The VWFA domain of the human collagen alpha-6(VI) chain posed a problem of charge and solvation. The site addressed here was crowded with arginine and lysine and offered little nonpolar surface, so a binder had to compete with water for long, flexible, charged side chains.

The target sequence was: DVVFLLDMSINGSEENFDYLKGFLEESVSALDIKENCMRVGLVAYSNETKVINSLSMGINKSEVLQHIQNLSPRTGKAYTGAAIKKLRKEVFSARNGSRKNQGVPQIAVLVTHRDSEDNVTKAAVNLRREGVTIFTLGIEGASDTQLEKIASHPAEQYVSKLKTFADLAAHNQTFLKKLRNQI

The starting design was a 68-residue minibinder of three helices: GEFTEEEEEEEERQEEIEDRVDAVMDRLFPDLFDEMEANGASSEDLAELESVYLYIRDQVYAAVEAQQ

This is the structural model for those sequences.
């Protein structure tokens, strides 16, 4: 079970947003998404967090790709801590399609380009304690310190930091290797 | 797939426990990590704080569960 947690507070840059969509599309296309293989959840946040599709709805690759195409940037700020809490409370649950109780790996992938407005540490500690592996993919202004506080340990396995959104395309294969090692 | 009534009831009980535990932990430690970070805590200090936080959370979970 893989959930992409997407910081959509991409103010004013459609080009950066297109890079993000391209990364997501390539990643999702490479995954074996089926009811009994991989399930993919999409969660978007800025000031508030919205579940785009749950894990139970993330069993069809074409539908997940369509949801990615329909993503839109949002104005506002990043409340990453609240978003991580929502993953624990409402997304990584059996009611919403988590297969944790069946022994399926639980993986969250945070994509963010800025530091959070709220504290992320308590939310991340609680999510990791519940057995969710957290990858962080930071872009531009997302600090190494915050990415490391959120991600699973060790940081060289689970933290990636990119200078620009354009660098997402070149990083995709590295990310997919790391993701597949967790599956 | 339909979620059975028995499975749904158990998940609801677990969610209620988690909500009560979250509320207790938030009341006890509203700004714990923020305060330590603002006071210049090292990475090692924050890791120790995380361990202590999780230990206390487990104790609170057990106490809340026992009240069920």
């Amino acid at each position: 079970d893989v959930v992409f947690l997407l910081d959509m507070s991409i103010n004013g840059s459609e080009e950066n947003f297109d890079y993000l969509k391209g990364f997501l599309e390539e990643s999702v296309s490479a995954l074996d998404i089926k009811e009994n293989c991989m399930r993919v959840g999409l969660v978007a946040y800025s000031n508030e967090t919205k579940v785009i599709n749950s894990l139970s709805m993330g069993i069809n690759k074409s539908e997940v790709l369509q949801h990615i195409q329909n993503l839109s940037p949002r104005t506002g700020k990043a409340y990453t801590g609240a978003a991580i809490k929502k993953l624990r409370k409402e997304v990584f649950s059996a009611r919403n399609g988590s297969r944790k109780n069946q022994g399926v790996p639980q993986i969250a992938v945070l994509v963010t380009h800025r530091d959070s407005e709220d504290n992320v540490t308590k939310a991340a500690v609680n999510l990791r304690r519940e057995g969710v592996t957290i990858f962080t993919l930071g872009i531009e202004g997302a600090s190494d310190t915050q990415l490391e506080k959120i991600a699973s340990h060790p940081a060289e396995q689970y933290v990636s930091k990119l200078k620009t959104f354009a660098d997402l395309a070149a990083h995709n294969q590295t990310f997919l290797k790391k993701l597949r090692n967790q599956i | 797939g339909e979620f059975t009534e028995e499975e749904e009831e158990e998940e609801e009980r677990q969610e209620e426990i988690e909500d009560r535990v979250d509320a207790v932990m938030d009341r006890l430690f509203p700004d714990l990590f923020d305060e330590m970070e603002a006071n210049g805590a090292s990475s090692e200090d924050l890791a120790e704080l995380e361990s202590v936080y999780l230990y206390i959370r487990d104790q609170v979970y057990a106490a809340v569960e026992a009240q069920q």

All structures and outcomes were computed predictions, and none was confirmed by experiment. Each candidate was made from, and compared with, the best design available at that point, called the template.

## Candidate 1

E18S/A47I/L54N altered helices 1 and 3. Binder Glu18 had paired with target Arg88 while lying near the like charge of target Glu130. Binder Ala47 had no stable contact, and Leu54 had rested against the target's Val125 and Arg129.

The candidate scored above the starting design and became the template. Ser18 hydrogen-bonded to target Lys89, Ile47 reached target His153, and Asn54 stayed against target Arg129. Relief of repulsion and added packing may both have contributed.

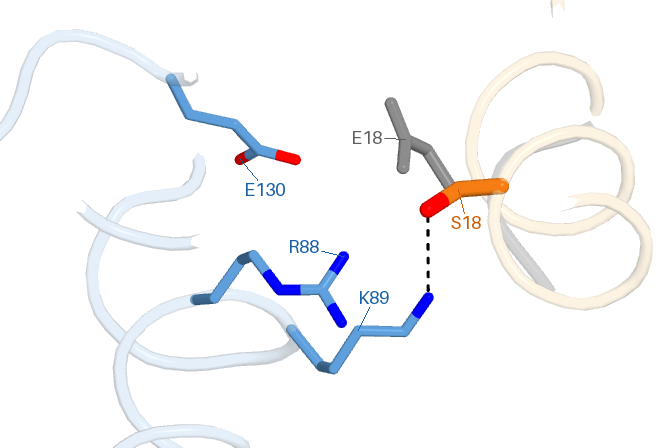
E18S beside target Arg88, Lys89 and Glu130, with the old side chain in gray, the new in orange and target residues in blue. In every panel, a dashed line is a polar contact in that particular model; the text follows the consensus of the predictions, so the two can differ.

## Candidate 2

E15Y/D22T replaced acids on helix 1, where Glu15 had formed a salt bridge with target Arg95, and Asp22 with target Arg88 and Lys89.

Computed binding went down, and the template was retained. No reliable pose emerged, so the loss of charge pairing remained only a plausible explanation.

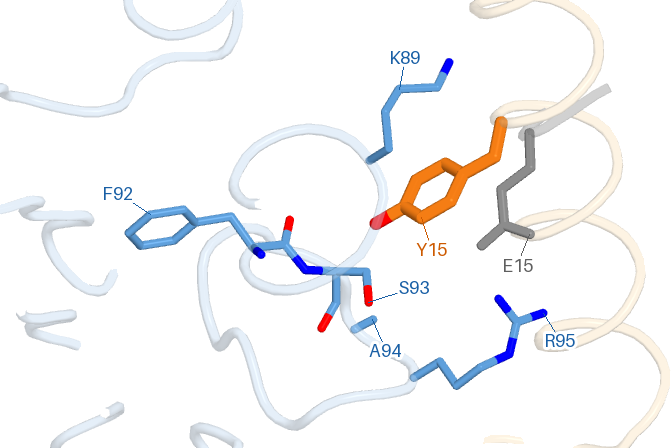
E15Y laid onto the template's pose, near target Lys89, Ala94 and Arg95.

## Candidate 3

D22S/D58T exchanged aspartates for small hydroxyl side chains. Binder Asp22 had paired with target Arg88 and Lys89, and Asp58, on helix 3, with target Arg129.

This pair was expected to hurt greatly and was discarded. The binder could not be placed with confidence, perhaps because it now offered too little negative charge to a basic surface.

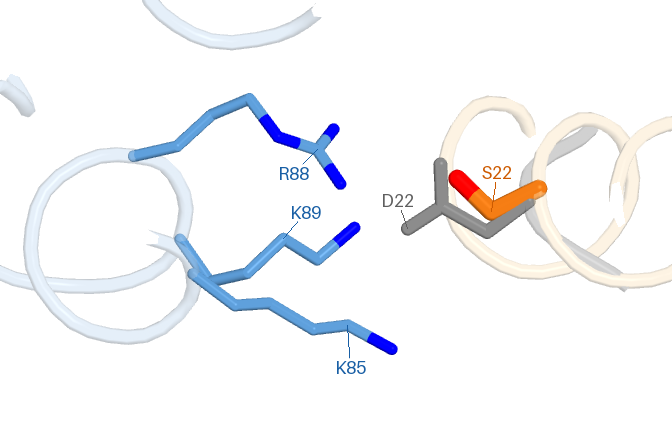
D22S superimposed on the template's pose, with target Lys85, Arg88 and Lys89.

## Candidate 4

F3Y/R57W changed the N-terminal loop and helix 3. Binder Phe3 had lain against target Ala94 and Arg95, while binder Arg57 had held its positive charge close to target Arg88.

Computed binding went up sharply, and both changes were carried forward. Tyr3 kept the loop's contacts, and Trp57 lay against target Arg129, which gained a hydrogen bond from binder Asn54 and lost its salt bridge to binder Asp58. Binder Glu11 also gained a salt bridge to target Arg95. Replacing a repelled cation with an aromatic ring, a good partner for arginine, was the likeliest reason, although the changes were not tested separately.

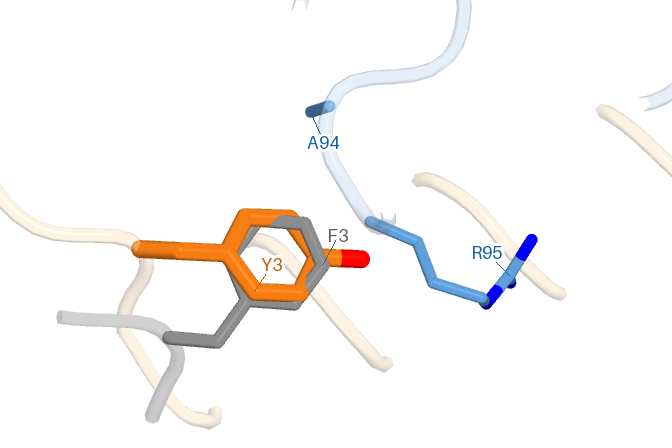
F3Y with target Ala94 and Arg95.

## Candidate 5

E11W/P30I/F33Y introduced larger side chains. Glu11, on helix 1, had touched target Ser93 and Ala94, hydrogen-bonded to the backbone of Ala94 and Arg95, and paired with the Arg95 side chain. The binder's loop residue Pro30 had grazed target Lys122, and Phe33, on helix 2, had covered target Thr121 and Val125.

The candidate scored far below the template. Trp11 touched only target Ala94 and Ile30 had no lasting partner, whereas Tyr33 kept its packing and added target Lys122. The lost backbone hydrogen bonds, which an indole cannot accept, offered the clearest explanation.

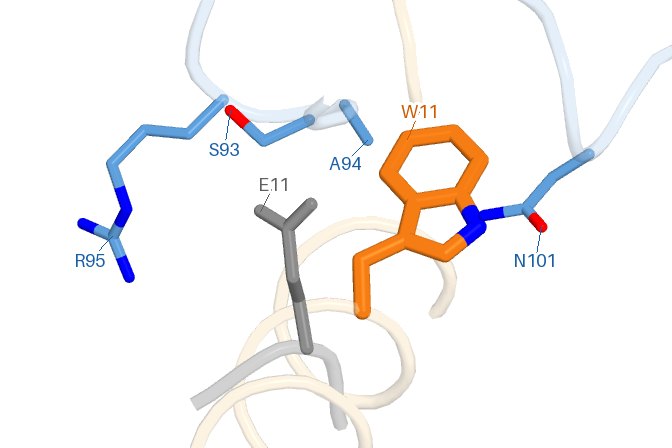
E11W among target Ser93, Ala94, Arg95 and Asn101.

## Candidate 6

Y3Q/E15H/Y53E replaced binder Tyr3, which had rested on target Ala94 and Arg95; Glu15, which had paired with target Arg95; and Tyr53, which had covered target Val125 from helix 3.

A large drop in computed binding followed. Gln3 and His15 made no persistent contact, while Glu53 formed salt bridges with target Lys122 and Arg129. These new ion pairs apparently could not offset the lost aromatic packing and the looser hold on target Arg95.

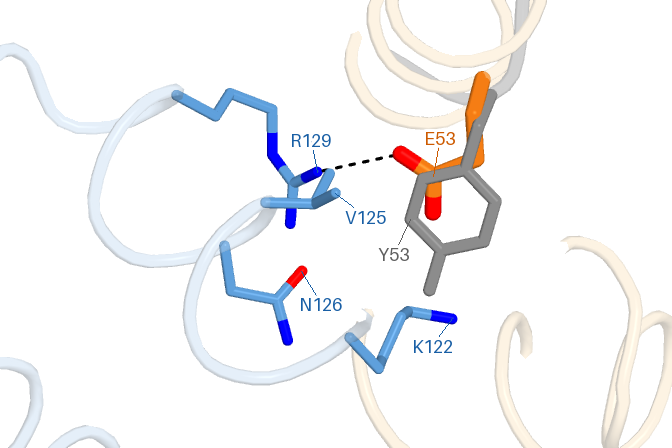
Y53E facing target Lys122, Val125, Asn126 and Arg129.

## Candidate 7

E11K/D22N/E37D reversed the charge of one binder acid, neutralized another and shortened a third. Glu11 had held the target loop from Ser93 to Arg95, Asp22 had paired with target Arg88 and Lys89, and Glu37, on helix 2, with target Lys149.

The combination was expected to hurt severely and gave no dependable pose. A lysine facing target Arg95 was probably unfavorable, but either of the other changes could also have weakened charge pairing.

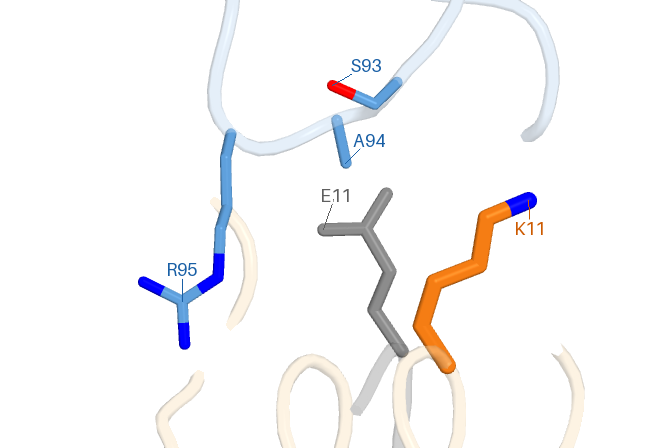
E11K with target Ser93, Ala94 and Arg95.

## Candidate 8

In Y3R/F33W/N54D, the outgoing Tyr3 had contacted target Ala94 and Arg95, Phe33 had covered target Thr121 and Val125, and Asn54 had hydrogen-bonded to target Arg129.

Computed binding went down steeply. The new residues' contacts did not explain this: Arg3 and Trp33 kept the old partners, and Asp54 formed a salt bridge with target Arg129. Elsewhere, binder Glu11 lost contacts with target Ser93 and Arg95, and binder Phe29 lost its backbone hydrogen bond to target Lys122, suggesting a disturbed fit.

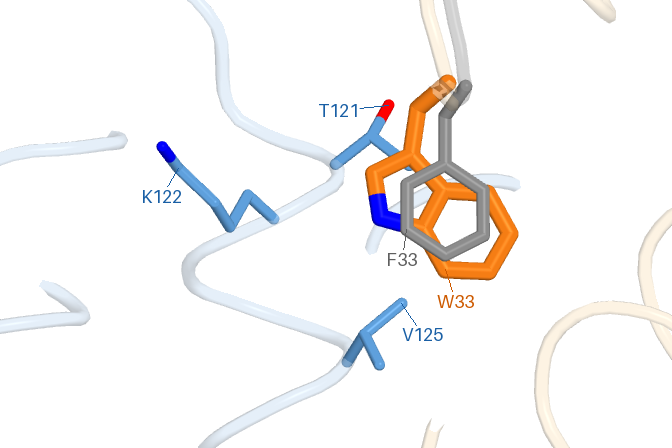
F33W over target Thr121, Lys122 and Val125.

## Candidate 9

E12R/D34E/S43K made a change in each helix. Glu12 had only brushed target Arg95, Asp34 had hydrogen-bonded to target Asn119, and Ser43 had no regular partner.

The candidate scored about level with the template and was not adopted. Arg12 made no stable contact, Glu34 preserved the hydrogen bond, and Lys43 paired with target Glu148. The individual effects may have been small or may have cancelled.

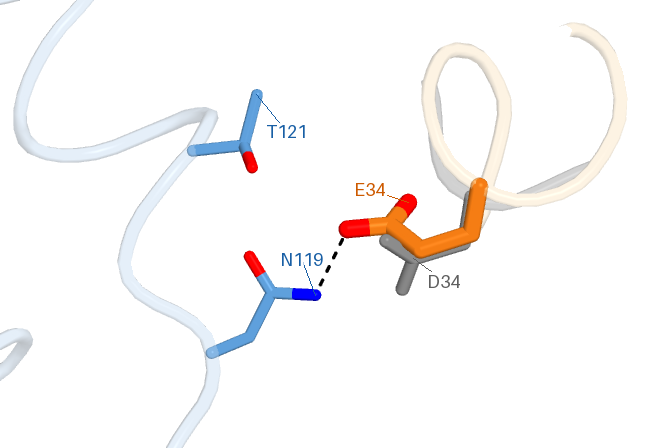
D34E next to target Asn119 and Thr121.

## Candidate 10

Y3D/D34H/E50M removed binder Tyr3 from beside target Ala94 and Arg95, and binder Asp34 from beside target Asn119. Glu50, on helix 3, had leaned on target Val125 and paired with target Arg128.

The result fell far below the template, and its pose was uncertain. Methionine cannot form a salt bridge and aspartate offers little packing surface, so several losses may have combined.

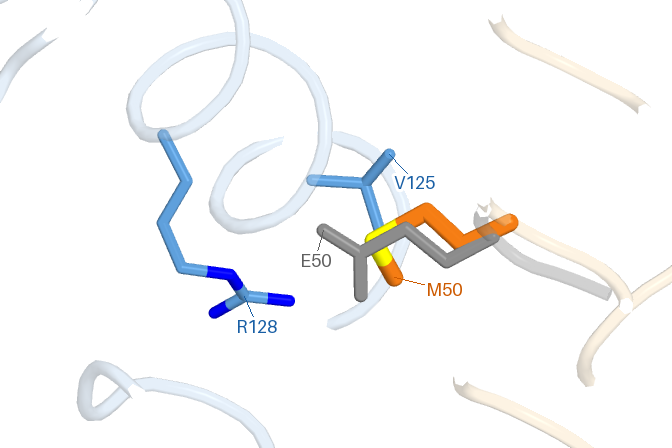
E50M laid onto the template's pose, with target Val125 and Arg128.

## Candidate 11

E12Q/D22E/W57Q neutralized binder Glu12, at the fringe of target Arg95, and lengthened binder Asp22, the partner of target Arg88 and Lys89. It also removed the Trp57 ring that had lain against target Arg129.

These changes were expected to hurt considerably. Yet Glu22 kept its salt bridges and added target Lys85, while Gln57 touched target Arg129 and hydrogen-bonded to target Asn126. Such polar gains seemingly failed to compensate for the missing ring and for hydrogen bonds lost by binder Ser18 and Asn54.

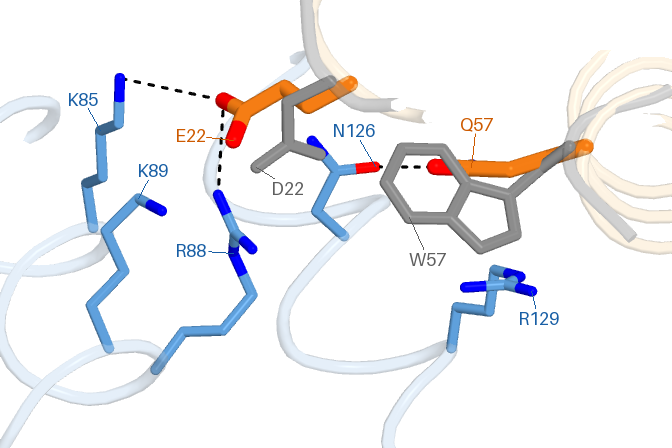
D22E and W57Q with target Lys85, Arg88, Lys89, Asn126 and Arg129.

## Candidate 12

Before E15A/N39A/W57Y, binder Glu15 had paired with target Arg95, Asn39 on helix 2 had no consistent contact, and Trp57 had rested on target Arg129.

Computed binding was essentially unchanged, so the template stayed. Neither alanine engaged the target, but Tyr57 lay against target Arg129 and hydrogen-bonded to target Arg88. Another aromatic ring thus appeared acceptable. The salt bridges from binder Glu15 and Glu11 to target Arg95 disappeared, suggesting that they were dispensable in this setting.

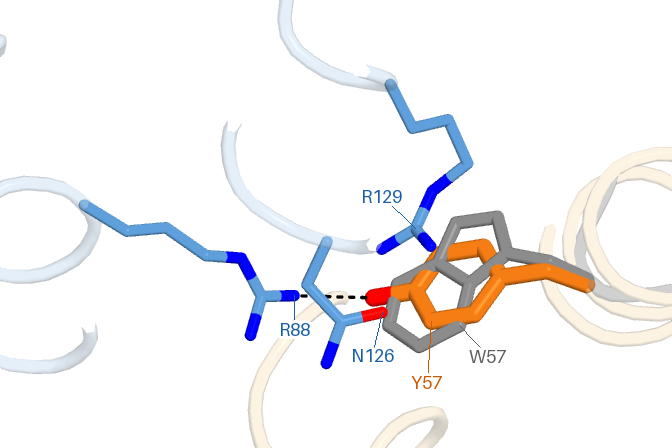
W57Y near target Arg88, Asn126 and Arg129.

## Candidate 13

E11Q/D34N/W57Q introduced amides. Binder Glu11 had engaged the target loop from Ser93 to Arg95, Asp34 had hydrogen-bonded to target Asn119, and Trp57 had covered target Arg129.

The candidate scored below the template by a wide margin. Asn34 and Gln57 retained those partners, but Gln11 merely touched target Arg95, without the backbone hydrogen bonds. That loss, the removal of the ring at position 57, or both were probably responsible.

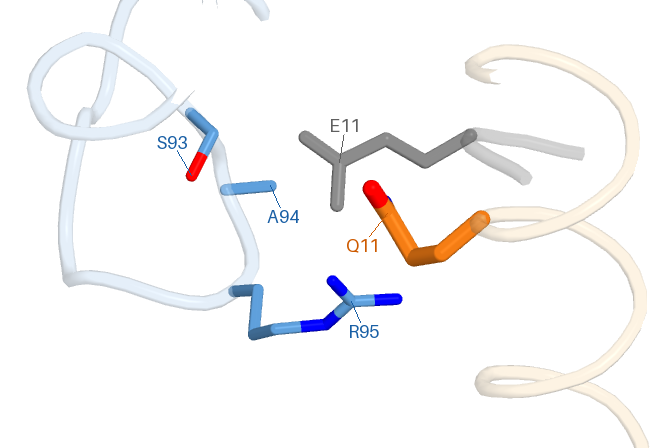
E11Q beside target Ser93, Ala94 and Arg95.

## Candidate 14

E2P/E5P/S43K placed prolines in the N-terminal loop and early in helix 1, and a lysine in helix 3. None of the replaced residues had made lasting contact with the target.

The changes were expected to help, and this candidate became the template. Lys43 formed a salt bridge with target Glu148, while the prolines had no stable contacts. Because the same bridge had brought no net gain in candidate 9, the prolines may have contributed by stiffening the N-terminus, or that candidate's other changes may have masked a benefit.

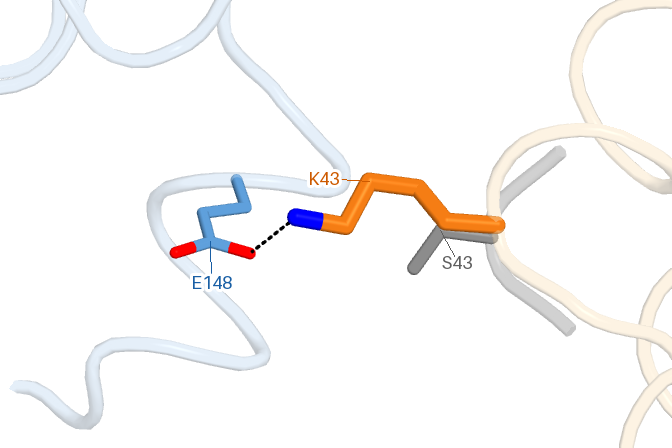
S43K opposite target Glu148.

## Candidate 15

D19M/F29W/E50N affected binder Asp19, which had paired with target Lys89, and Phe29, whose backbone had hydrogen-bonded to target Lys122. Binder Glu50 had engaged target Val125, Arg128 and His153.

Computed binding went down heavily, leaving no trustworthy pose. Removal of the acids was a reasonable suspect, although the bulk of Trp29 could not be excluded.

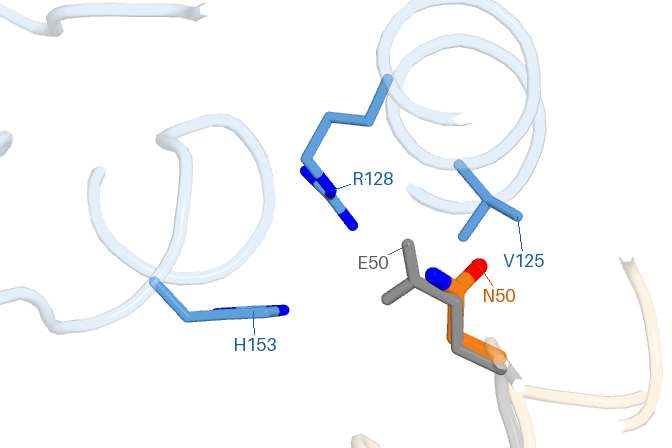
E50N superimposed on the template's pose, with target Val125, Arg128 and His153.

## Candidate 16

E7D/K43S/W57R shortened binder Glu7, which had no regular contact, and restored two starting residues. Lys43 had paired with target Glu148, and Trp57 had lain against target Arg129.

This candidate scored far below the template. Asp7 and Ser43 found no partners, and Arg57 again approached the like charge of target Arg88. Although binder Asp58 regained its salt bridge to target Arg129, the repulsion, the missing ring and the lost lysine pairing probably outweighed it.

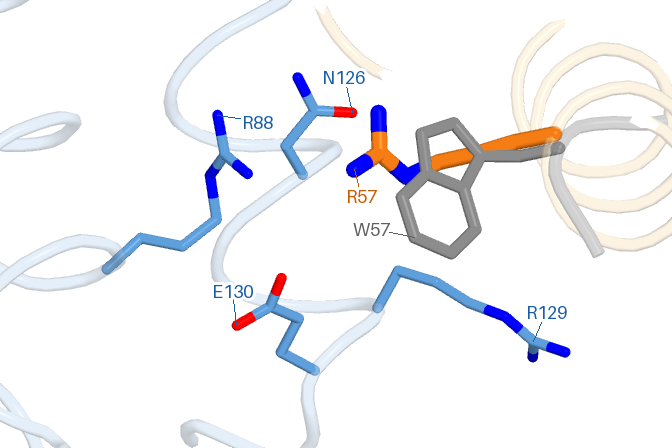
W57R among target Arg88, Asn126, Arg129 and Glu130.

## Candidate 17

G1P/F29Y/Y53F changed the binder's first residue and two of its aromatics. Gly1 had skimmed target Gln102, the Phe29 backbone had hydrogen-bonded to target Lys122, and Tyr53 had covered target Val125.

The set was expected to hurt and was not kept. Pro1 rested on target Gln102, Tyr29 preserved the backbone bond, and Phe53 touched target Lys122 and Val125. Nothing in these contacts accounted for the decline.

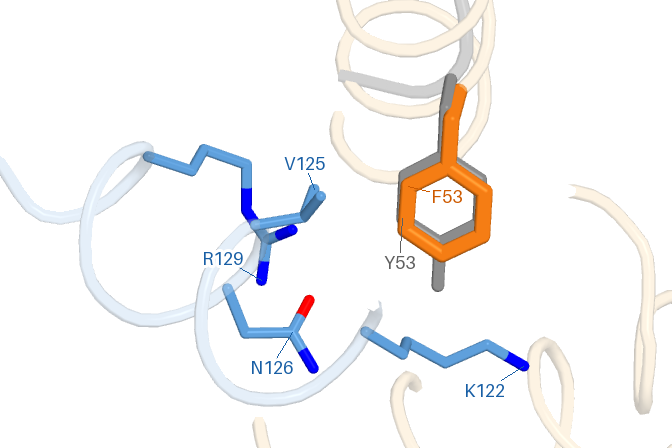
Y53F with target Lys122, Val125, Asn126 and Arg129.

## The resulting interface

Candidate 14 was the best design overall and scored far above the start. It carried E2P/F3Y/E5P/E18S/S43K/A47I/L54N/R57W, accumulated from candidates 1, 4 and 14.

Its sequence was: GPYTPEEEEEEERQEEISDRVDAVMDRLFPDLFDEMEANGASKEDLIELESVYNYIWDQVYAAVEAQQ

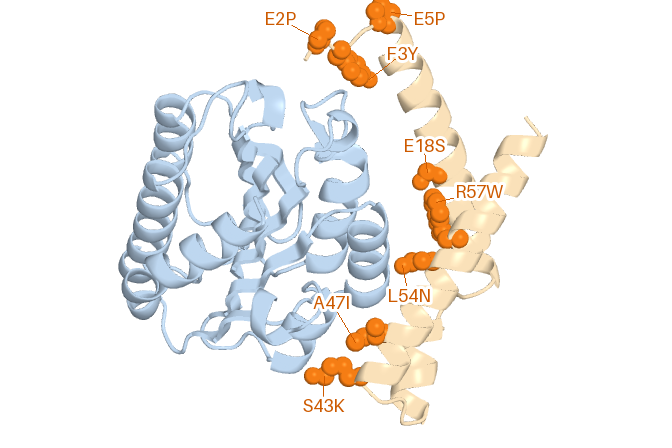
The final complex, with the target in pale blue, the binder in pale orange and side chains that differ from the start as orange spheres.

Because changes always came in groups, preferences at single positions remained inferences. The predictions favored a binder that met the target's basic surface with carboxylates: Glu11 at the backbone of target Ala94 and Arg95, Asp19 at target Lys89, Asp22 between target Arg88 and Lys89, and Glu50 at target Arg128. Binder Asp26 and Glu37 extended this pattern to target Lys122 and Lys149. Near the target's own acids the preference shifted, toward a small neutral Ser18 by target Glu130 and a positive Lys43 opposite target Glu148.

The favored designs also supplied packing, with binder Tyr3 on target Ala94 and Arg95, binder Phe33 and Tyr53 around target Val125, binder Ile47 on target His153, and tryptophan or tyrosine at position 57 against target Arg129. Binder positions 12, 15 and 39 appeared more tolerant. The predictions argued against arginine or glutamine at position 57, against replacing binder Glu11, Asp22 or Glu50, and against trading aromatic packing for additional salt bridges.